The target is the flagellar brake protein YcgR from Thauera aminoaromatica.

Target sequence: MAELSTPSPASPAPLDGGRGDELEKFTLRGARQILQLLQDLITHRGLITAHTGGGHSFMTAVLKVDEERGRVVLDPSPDPQANRRALAAPRLTCVTQLDGIRIQFPLVGLGEGQDKGRPALFAPLPAEMLRLQRREFYRLQVPLAHELSCLLKAEDLARKPVEVSARVIDIGAGGVAVVVPTGAAEFVIGGTLPACRLALPDGEPIELDLEVRNLNRQTQRNGTEQLRVGLRFAALPRAADTRIQRYIFKTERALNAKARGGL

Starting nanobody, numbered sequentially along the chain: DVQLVESGGGLVQAGGSLRLSCAASGFTFSSYAMYWGRQAPGKGREWVSSVVSSARSTAYASSVKGRFTISRDNAKNTLYLQMNNLKPEDTALYYCAREWPGIDAYIAEYMQHWGQGTQVTVSS

Predicted structure:
Amino acid sequence: MAELSTPSPASPAPLDGGRGDELEKFTLRGARQILQLLQDLITHRGLITAHTGGGHSFMTAVLKVDEERGRVVLDPSPDPQANRRALAAPRLTCVTQLDGIRIQFPLVGLGEGQDKGRPALFAPLPAEMLRLQRREFYRLQVPLAHELSCLLKAEDLARKPVEVSARVIDIGAGGVAVVVPTGAAEFVIGGTLPACRLALPDGEPIELDLEVRNLNRQTQRNGTEQLRVGLRFAALPRAADTRIQRYIFKTERALNAKARGGL
Amino acid sequence: DVQLVESGGGLVQAGGSLRLSCAASGFTFSSYAMYWGRQAPGKGREWVSSVVSSARSTAYASSVKGRFTISRDNAKNTLYLQMNNLKPEDTALYYCAREWPGIDAYIAEYMQHWGQGTQVTVSS
Repeated sequence: MAELSTPSPASPAPLDGGRGDELEKFTLRGARQILQLLQDLITHRGLITAHTGGGHSFMTAVLKVDEERGRVVLDPSPDPQANRRALAAPRLTCVTQLDGIRIQFPLVGLGEGQDKGRPALFAPLPAEMLRLQRREFYRLQVPLAHELSCLLKAEDLARKPVEVSARVIDIGAGGVAVVVPTGAAEFVIGGTLPACRLALPDGEPIELDLEVRNLNRQTQRNGTEQLRVGLRFAALPRAADTRIQRYIFKTERALNAKARGGL
Repeated sequence: DVQLVESGGGLVQAGGSLRLSCAASGFTFSSYAMYWGRQAPGKGREWVSSVVSSARSTAYASSVKGRFTISRDNAKNTLYLQMNNLKPEDTALYYCAREWPGIDAYIAEYMQHWGQGTQVTVSS
């Protein structure tokens, strides 16, 4: 039996905290806990995916916490359209990781302003933050040096078959997240991509079927727009599963050894 | 300005059929993938079905697969949902959408382009 009761979202898609009774025990509501967690994000320079709705998001960071005014200060996007969507949204759902632990929190009342003469986004402190310490939500952030890619078989917007070589940005037990240029192909929630090929660092590419679980148009820190595609492994052969698990394990050990080396 | 208007809902006995329509305006309909969602009383919004812009590929939630069929007519800017063998569990407000963020993530408040919905009520 697969992990039947465990959701398998491709990070960083927001989880529905109001629908997951299991998530309540991971929810922080104390003011000091929230301030400390926000400060930890600042200290670790955590990149945050801020979801603005309509399947749109942009990359940001918490620049500071103004405790006296009860506000957080966010880095605006260099893409003016991303900023307009953020300011028009009734809430901003922020998703990030800290030391491999998923963090999610809402911001409401987002406003525009300046911080030390530079444009910035402001919001009241969140009333709650989700700090999700569960293994099934773990996603290994793939080191660029590994050059993991996945060849996707899809259709372009002109209804022609297309093969898209997509960079794998994270990988977990149940799937991968990839990035493609916006408009490279059409993807839909629930759609199946048969006979894709996942290229691991050693051995032949793995042929596997993928299911689209989430779609998110992301504006990168440099303003470039990409489509983040969350993909679930469908009917994964045992040998392929073994190779993927070994890759994750080896890479985790290598990254942990590097971190313990003092830098 | 984007407008999506659903119709075709109603009261039907279990085992019956309904065909929903969604009339789209204010955007180039043939350039967008389209979605059906539903919201049962006291519950969150649920993804039901997807269709690519070309109409060549579709996807369905497991609860409706084999019973519901999504289709589109790009010449008429209209999205359809044929619902057969309806069950009381299918009772919900059905709406079409131009965006859907994810199966596992239900963030309905972030979606900007929804129809107002059409009510489907299935009596036992």

Every structure and binding outcome here comes from computation rather than experiment.

## Variant 1

In the starting binder, R56 in CDR2 grazes target E155, and P101 in CDR3 forms a backbone hydrogen bond with target L215. What do R56Y and P101L do together?

They are predicted to diminish binding greatly, so the starting design remains the current lead. The variant cannot be placed reliably on the target. Proline's ring may help shape CDR3, but neither substitution is tested alone.

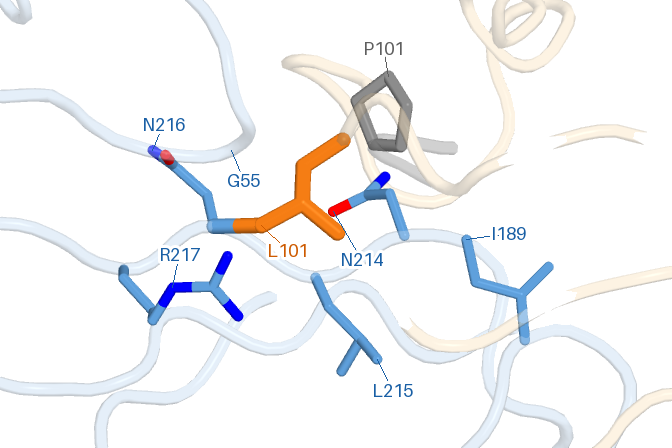
P101L with target I189, N214 and L215, showing the old side chain in gray, the new in orange and the target in blue. These views use one predicted model apiece and draw its polar contacts as dashes; the text follows the consensus of the predictions, so the two can differ.

## Variant 2

In CDR2, V51 brushes target V188, while V52 rests against target E186 and V188. How do V51I and V52T fare?

The pair is predicted to boost binding and is carried forward. I51 and T52 keep the same partners, so the contacts do not explain the gain. Threonine resembles valine but carries a hydroxyl, which may suit the neighboring acidic side chain.

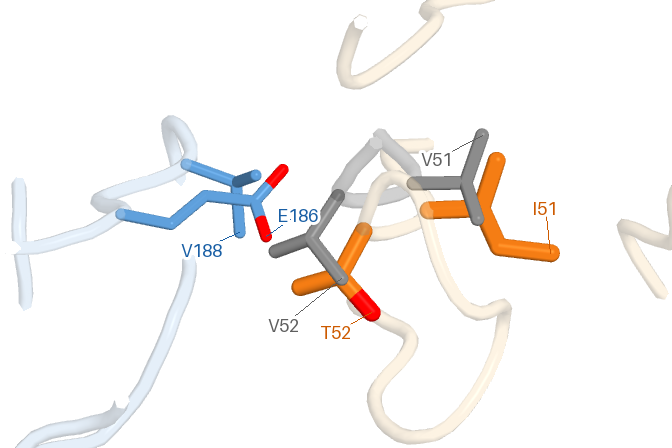
V52T and V51I with target E186 and V188.

## Variant 3

Binder A55 has no lasting contact, D104 forms a salt bridge with target R213, and Y110 lies against target G53 while bonding backbone to backbone with G54. What follows from A55N, D104E and Y110L?

Predicted binding hardly changes, and the current lead stays. N55 remains free, E104 keeps the salt bridge, and L110 meets target H51, T93 and V95 in a shifted pose. Gains may offset losses, which include the salt bridge from binder R56 to target E155.

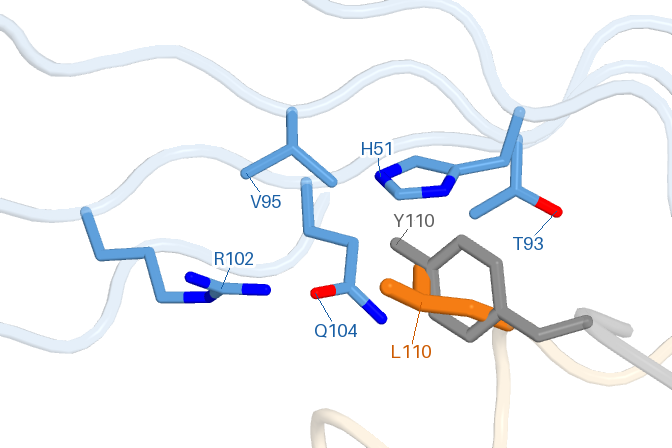
Y110L with target H51, T93 and V95, the old binder overlaid on the new pose.

## Variant 4

In CDR1, Y32 and A33 lightly touch target E186, and A33 also reaches target V188. What happens with Y32H and A33Y?

This variant is predicted to diminish binding sharply and is dropped. No dependable pose emerges. Tyrosine may be too bulky for the space alanine occupies, although Y32H could also contribute.

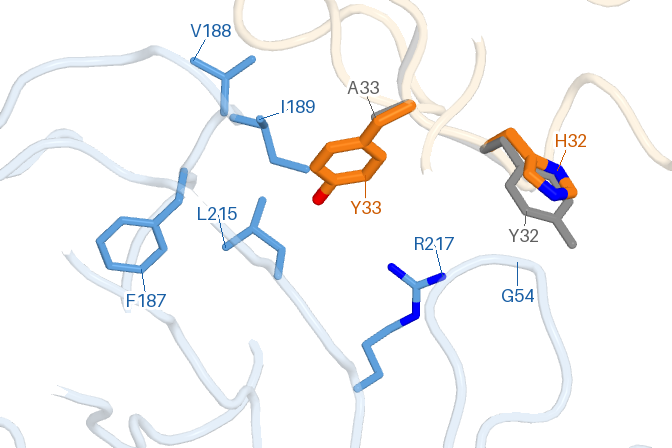
A33Y and Y32H with target F187, V188 and I189, the old binder overlaid on the new pose.

## Variant 5

Binder S53 hydrogen-bonds to target E186 through both backbone and side chain, while nearby A55 has no regular partner. What is the effect of S53Y and A55S?

The current lead stands, as these substitutions are predicted to diminish binding severely. The modelled complex is too uncertain to interpret. A plausible cause is that tyrosine cannot put its hydroxyl where serine's meets the carboxylate.

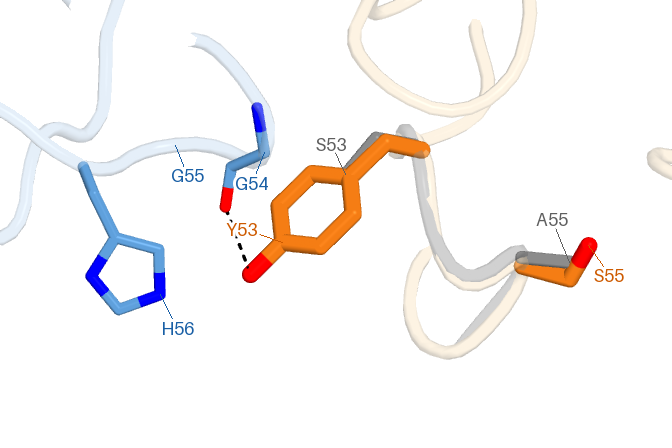
S53Y and A55S with target G54, G55 and H56, the old binder overlaid on the new pose.

## Variant 6

In CDR3, G102 skims target I189, R213 and N214, while I103 presses on target I189 and R213 and pairs with the latter's backbone. Binder A55 is still unengaged. How do A55G, G102S and I103F compare?

Together they are predicted to boost binding, and all three enter the current lead. S102 hydrogen-bonds to target N214, F103 keeps isoleucine's contacts and adds target G190, and G55 stays free. Elsewhere, binder D104 switches its salt bridge to target R102, Y106 reaches target F137, and E109 bonds to target H51. The added bonding and broader packing may help, but no single substitution can take the credit.

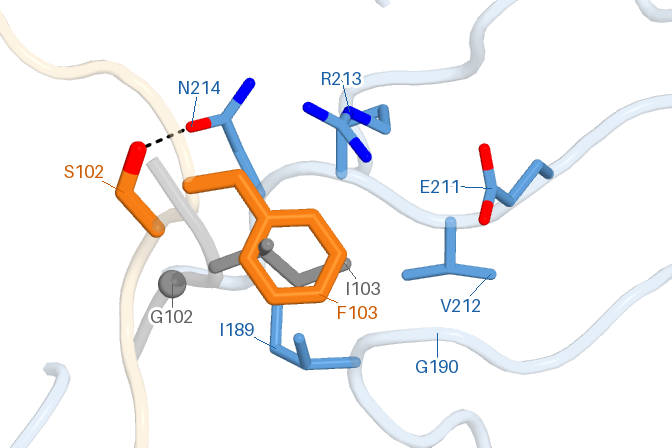
I103F and G102S with target I189, G190, R213 and N214.

## Variant 7

Binder R56 forms a salt bridge with target E155 and lies along target R159, while A105 touches target R19. Do R56N and A105Q make a difference?

They leave predicted binding about level and are not kept. N56 hydrogen-bonds to target E155 and R159, and Q105 to target R19. These bonds may merely compensate for losing the salt bridge and the hydrogen bonds to target T93 and H51.

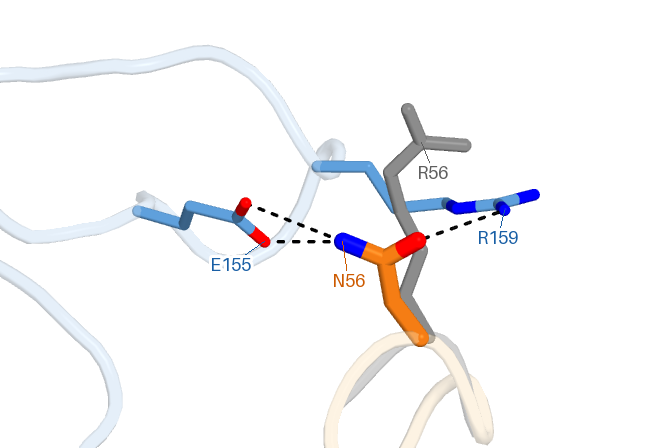
R56N with target E155 and R159.

## Variant 8

Binder S50 sits against target V188 and bonds to the backbone of I189. Binder Y106 nestles among target L23, L132 and F137, with hydrogen bonds to target E22 and Q104. What comes of S50N and Y106S?

They are predicted to diminish binding greatly and are discarded. No trustworthy pose is found. Serine probably leaves the tyrosine's hydrophobic site unfilled, and asparagine may crowd position 50, but the effects cannot be separated.

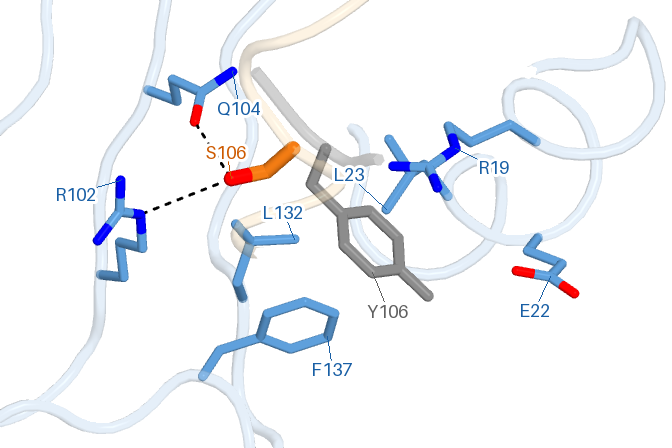
Y106S with target E22, L23, Q104, L132 and F137.

## Variant 9

Binder S50 still contacts target V188 and I189, and the backbone of binder A108 bonds to target T93. What about S50E and A108M?

This pair is predicted to diminish binding steeply, leaving the current lead in place. Its contacts cannot be assigned with confidence. Both larger replacements for S50 accompany heavy losses, which suggests limited room, and burying glutamate's charge would be costly. Each comes with another substitution, however.

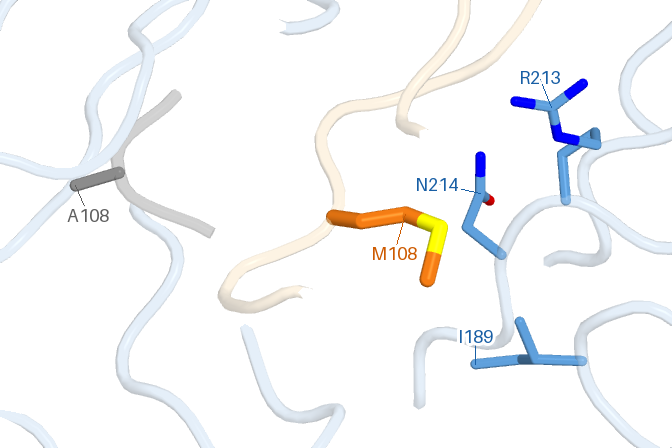
A108M with target I189, R213 and N214, the old binder overlaid on the new pose.

## Variant 10

Binder G55 is free, S102 bonds to target N214, and F103 covers target I189, G190 and R213. What results from G55A, S102F and F103I?

Little change in binding is predicted, so the current lead is retained. The binder adopts a different pose, with F102 on target I189 and R213, I103 on target R19, and A55 unengaged. The ring at 102 may take over part of the role of the ring at 103.

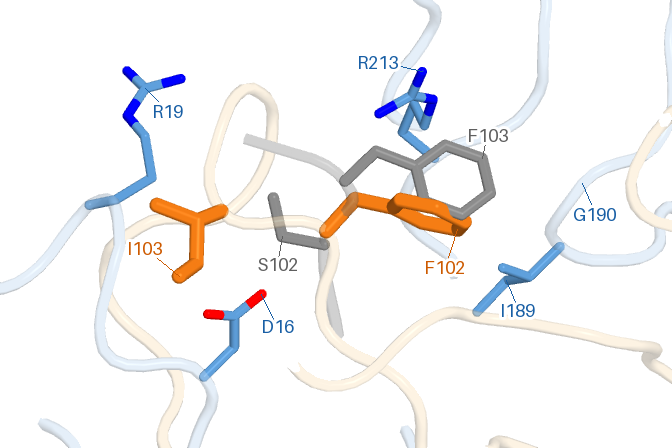
F103I and S102F with target R19, I189 and R213, the old binder overlaid on the new pose.

## Variant 11

Binder S50 engages target V188 and I189, while R56 pairs with target E155 and leans on R159. How does the design respond to S50G and R56G?

The glycines are predicted to boost binding, and both are carried forward. G50 only brushes target V188, and G56 only grazes target E155 and R159. As the pose shifts, binder Y35, T52 and S54 gain hydrogen bonds to target I189, E186 and R159, respectively. Other contacts go, including the bond from binder P101 to target L215. Removing side chains may let CDR2 settle more favorably.

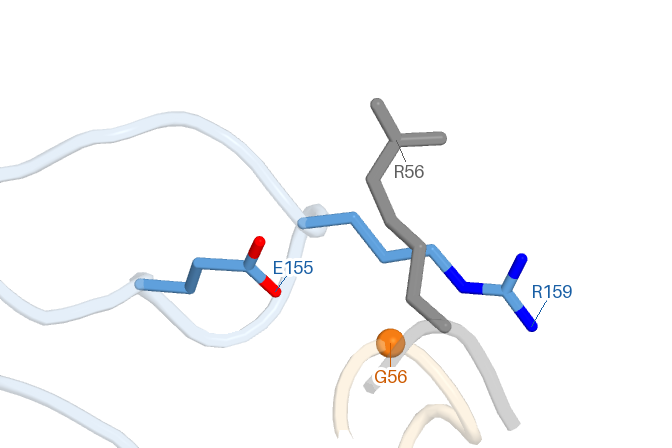
R56G with target E155 and R159.

## Variant 12

Binder G56 scarcely reaches target E155 and R159, whereas I107 lies across target strand residues T93, Q104, F105, P106 and L130. What do G56Y and I107Y bring?

Predicted binding stays much the same, and neither is adopted. Y56 rests on target E155, while Y107 occupies much the same patch as isoleucine and adds hydrogen bonds to target T93, Q104 and E128. The pose shifts, and binder T52 and S54 lose bonds to target E186, possibly cancelling the gains.

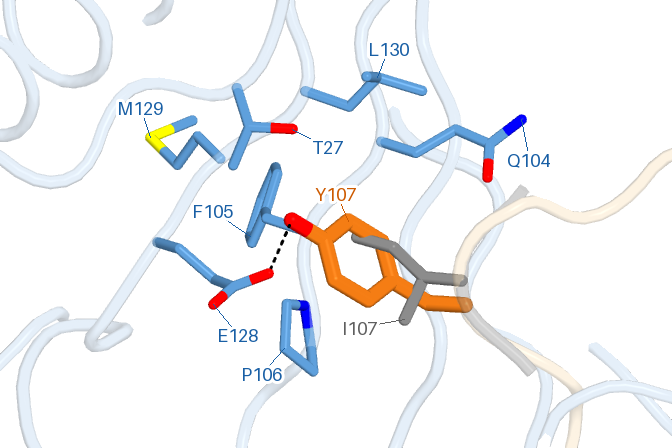
I107Y with target Q104, F105, P106, E128 and L130.

## Variant 13

Binder G56 lies at the edge of target E155 and R159, and A59 fits against target G190. How do G56E and A59L perform?

They are predicted to diminish binding drastically and are set aside. With no credible pose, the cause is uncertain. Leucine may be too large for the close approach to target G190, or glutamate may be repelled by target E155.

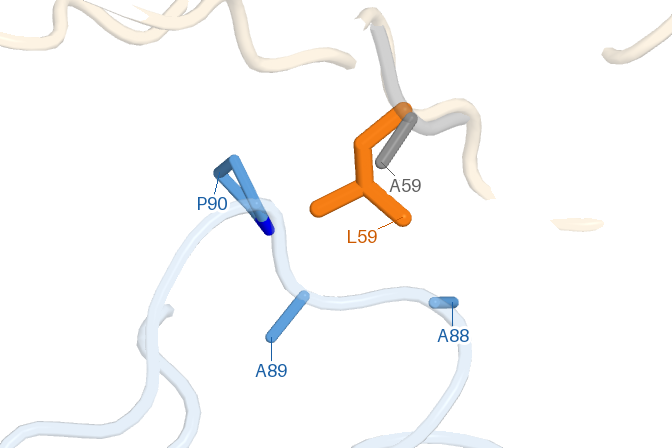
A59L with target A88, A89 and P90, the old binder overlaid on the new pose.

## Variant 14

In CDR1, Y35 lies over target V188 and I189 and hydrogen-bonds to the latter's backbone. What does Y35L do?

On its own, it is predicted to diminish binding greatly, so Y35 stays. The variant has no reliable placement. Leucine is hydrophobic but lacks tyrosine's ring, reach and hydroxyl, suggesting that hydrophobicity alone is insufficient here.

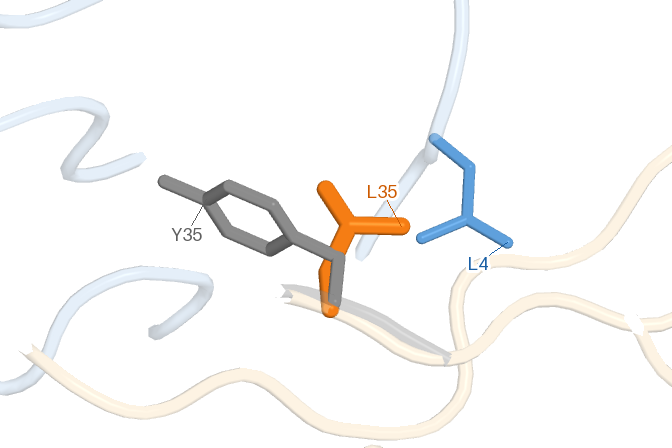
Y35L with target L4.

## What the predictions favor

The best design overall is variant 11, which carries S50G, V51I, V52T, A55G, R56G, G102S and I103F. Together these are predicted to boost binding greatly over the start, with a confidently modelled interface.

Final sequence: DVQLVESGGGLVQAGGSLRLSCAASGFTFSSYAMYWGRQAPGKGREWVSGITSSGGSTAYASSVKGRFTISRDNAKNTLYLQMNNLKPEDTALYYCAREWPSFDAYIAEYMQHWGQGTQVTVSS

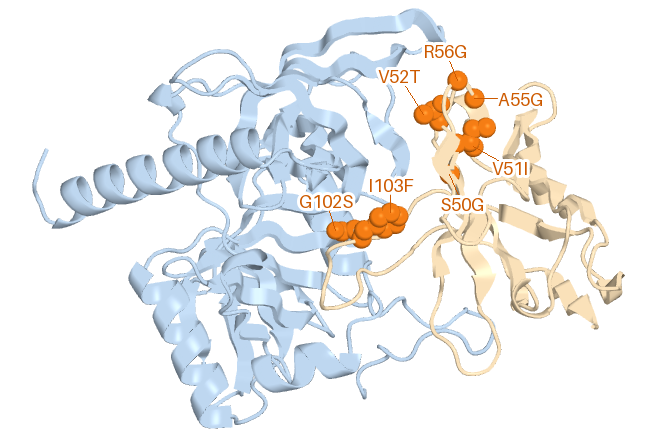
The final complex, with the target pale blue, the binder pale orange and side chains that differ from the start as orange spheres.

The predictions favor a close fit around the target loop from E186 to G190. Binder Y35, the only position tested alone, supplies aromatic packing and a hydrogen bond, while W47 and A59 cover target G190. Small hydroxyl-bearing residues at binder positions 52 to 54 engage target E186, and glycines at 50 and 56 are favored as a pair.

In CDR3, the favored design places a small polar residue at 102 against target N214, an aromatic at 103 on target I189 and R213, and an acid at 104 beside that arginine. Binder Y106 fills the site lined by target L23, L132 and F137, and isoleucine or tyrosine at 107 covers the neighboring strands.

The predictions argue most directly against leucine at binder position 35. With less certainty, because the substitutions come in pairs, they also discourage larger side chains at 33, 50, 53, 59 and 108, an acid at 56, and the loss of P101 or Y106.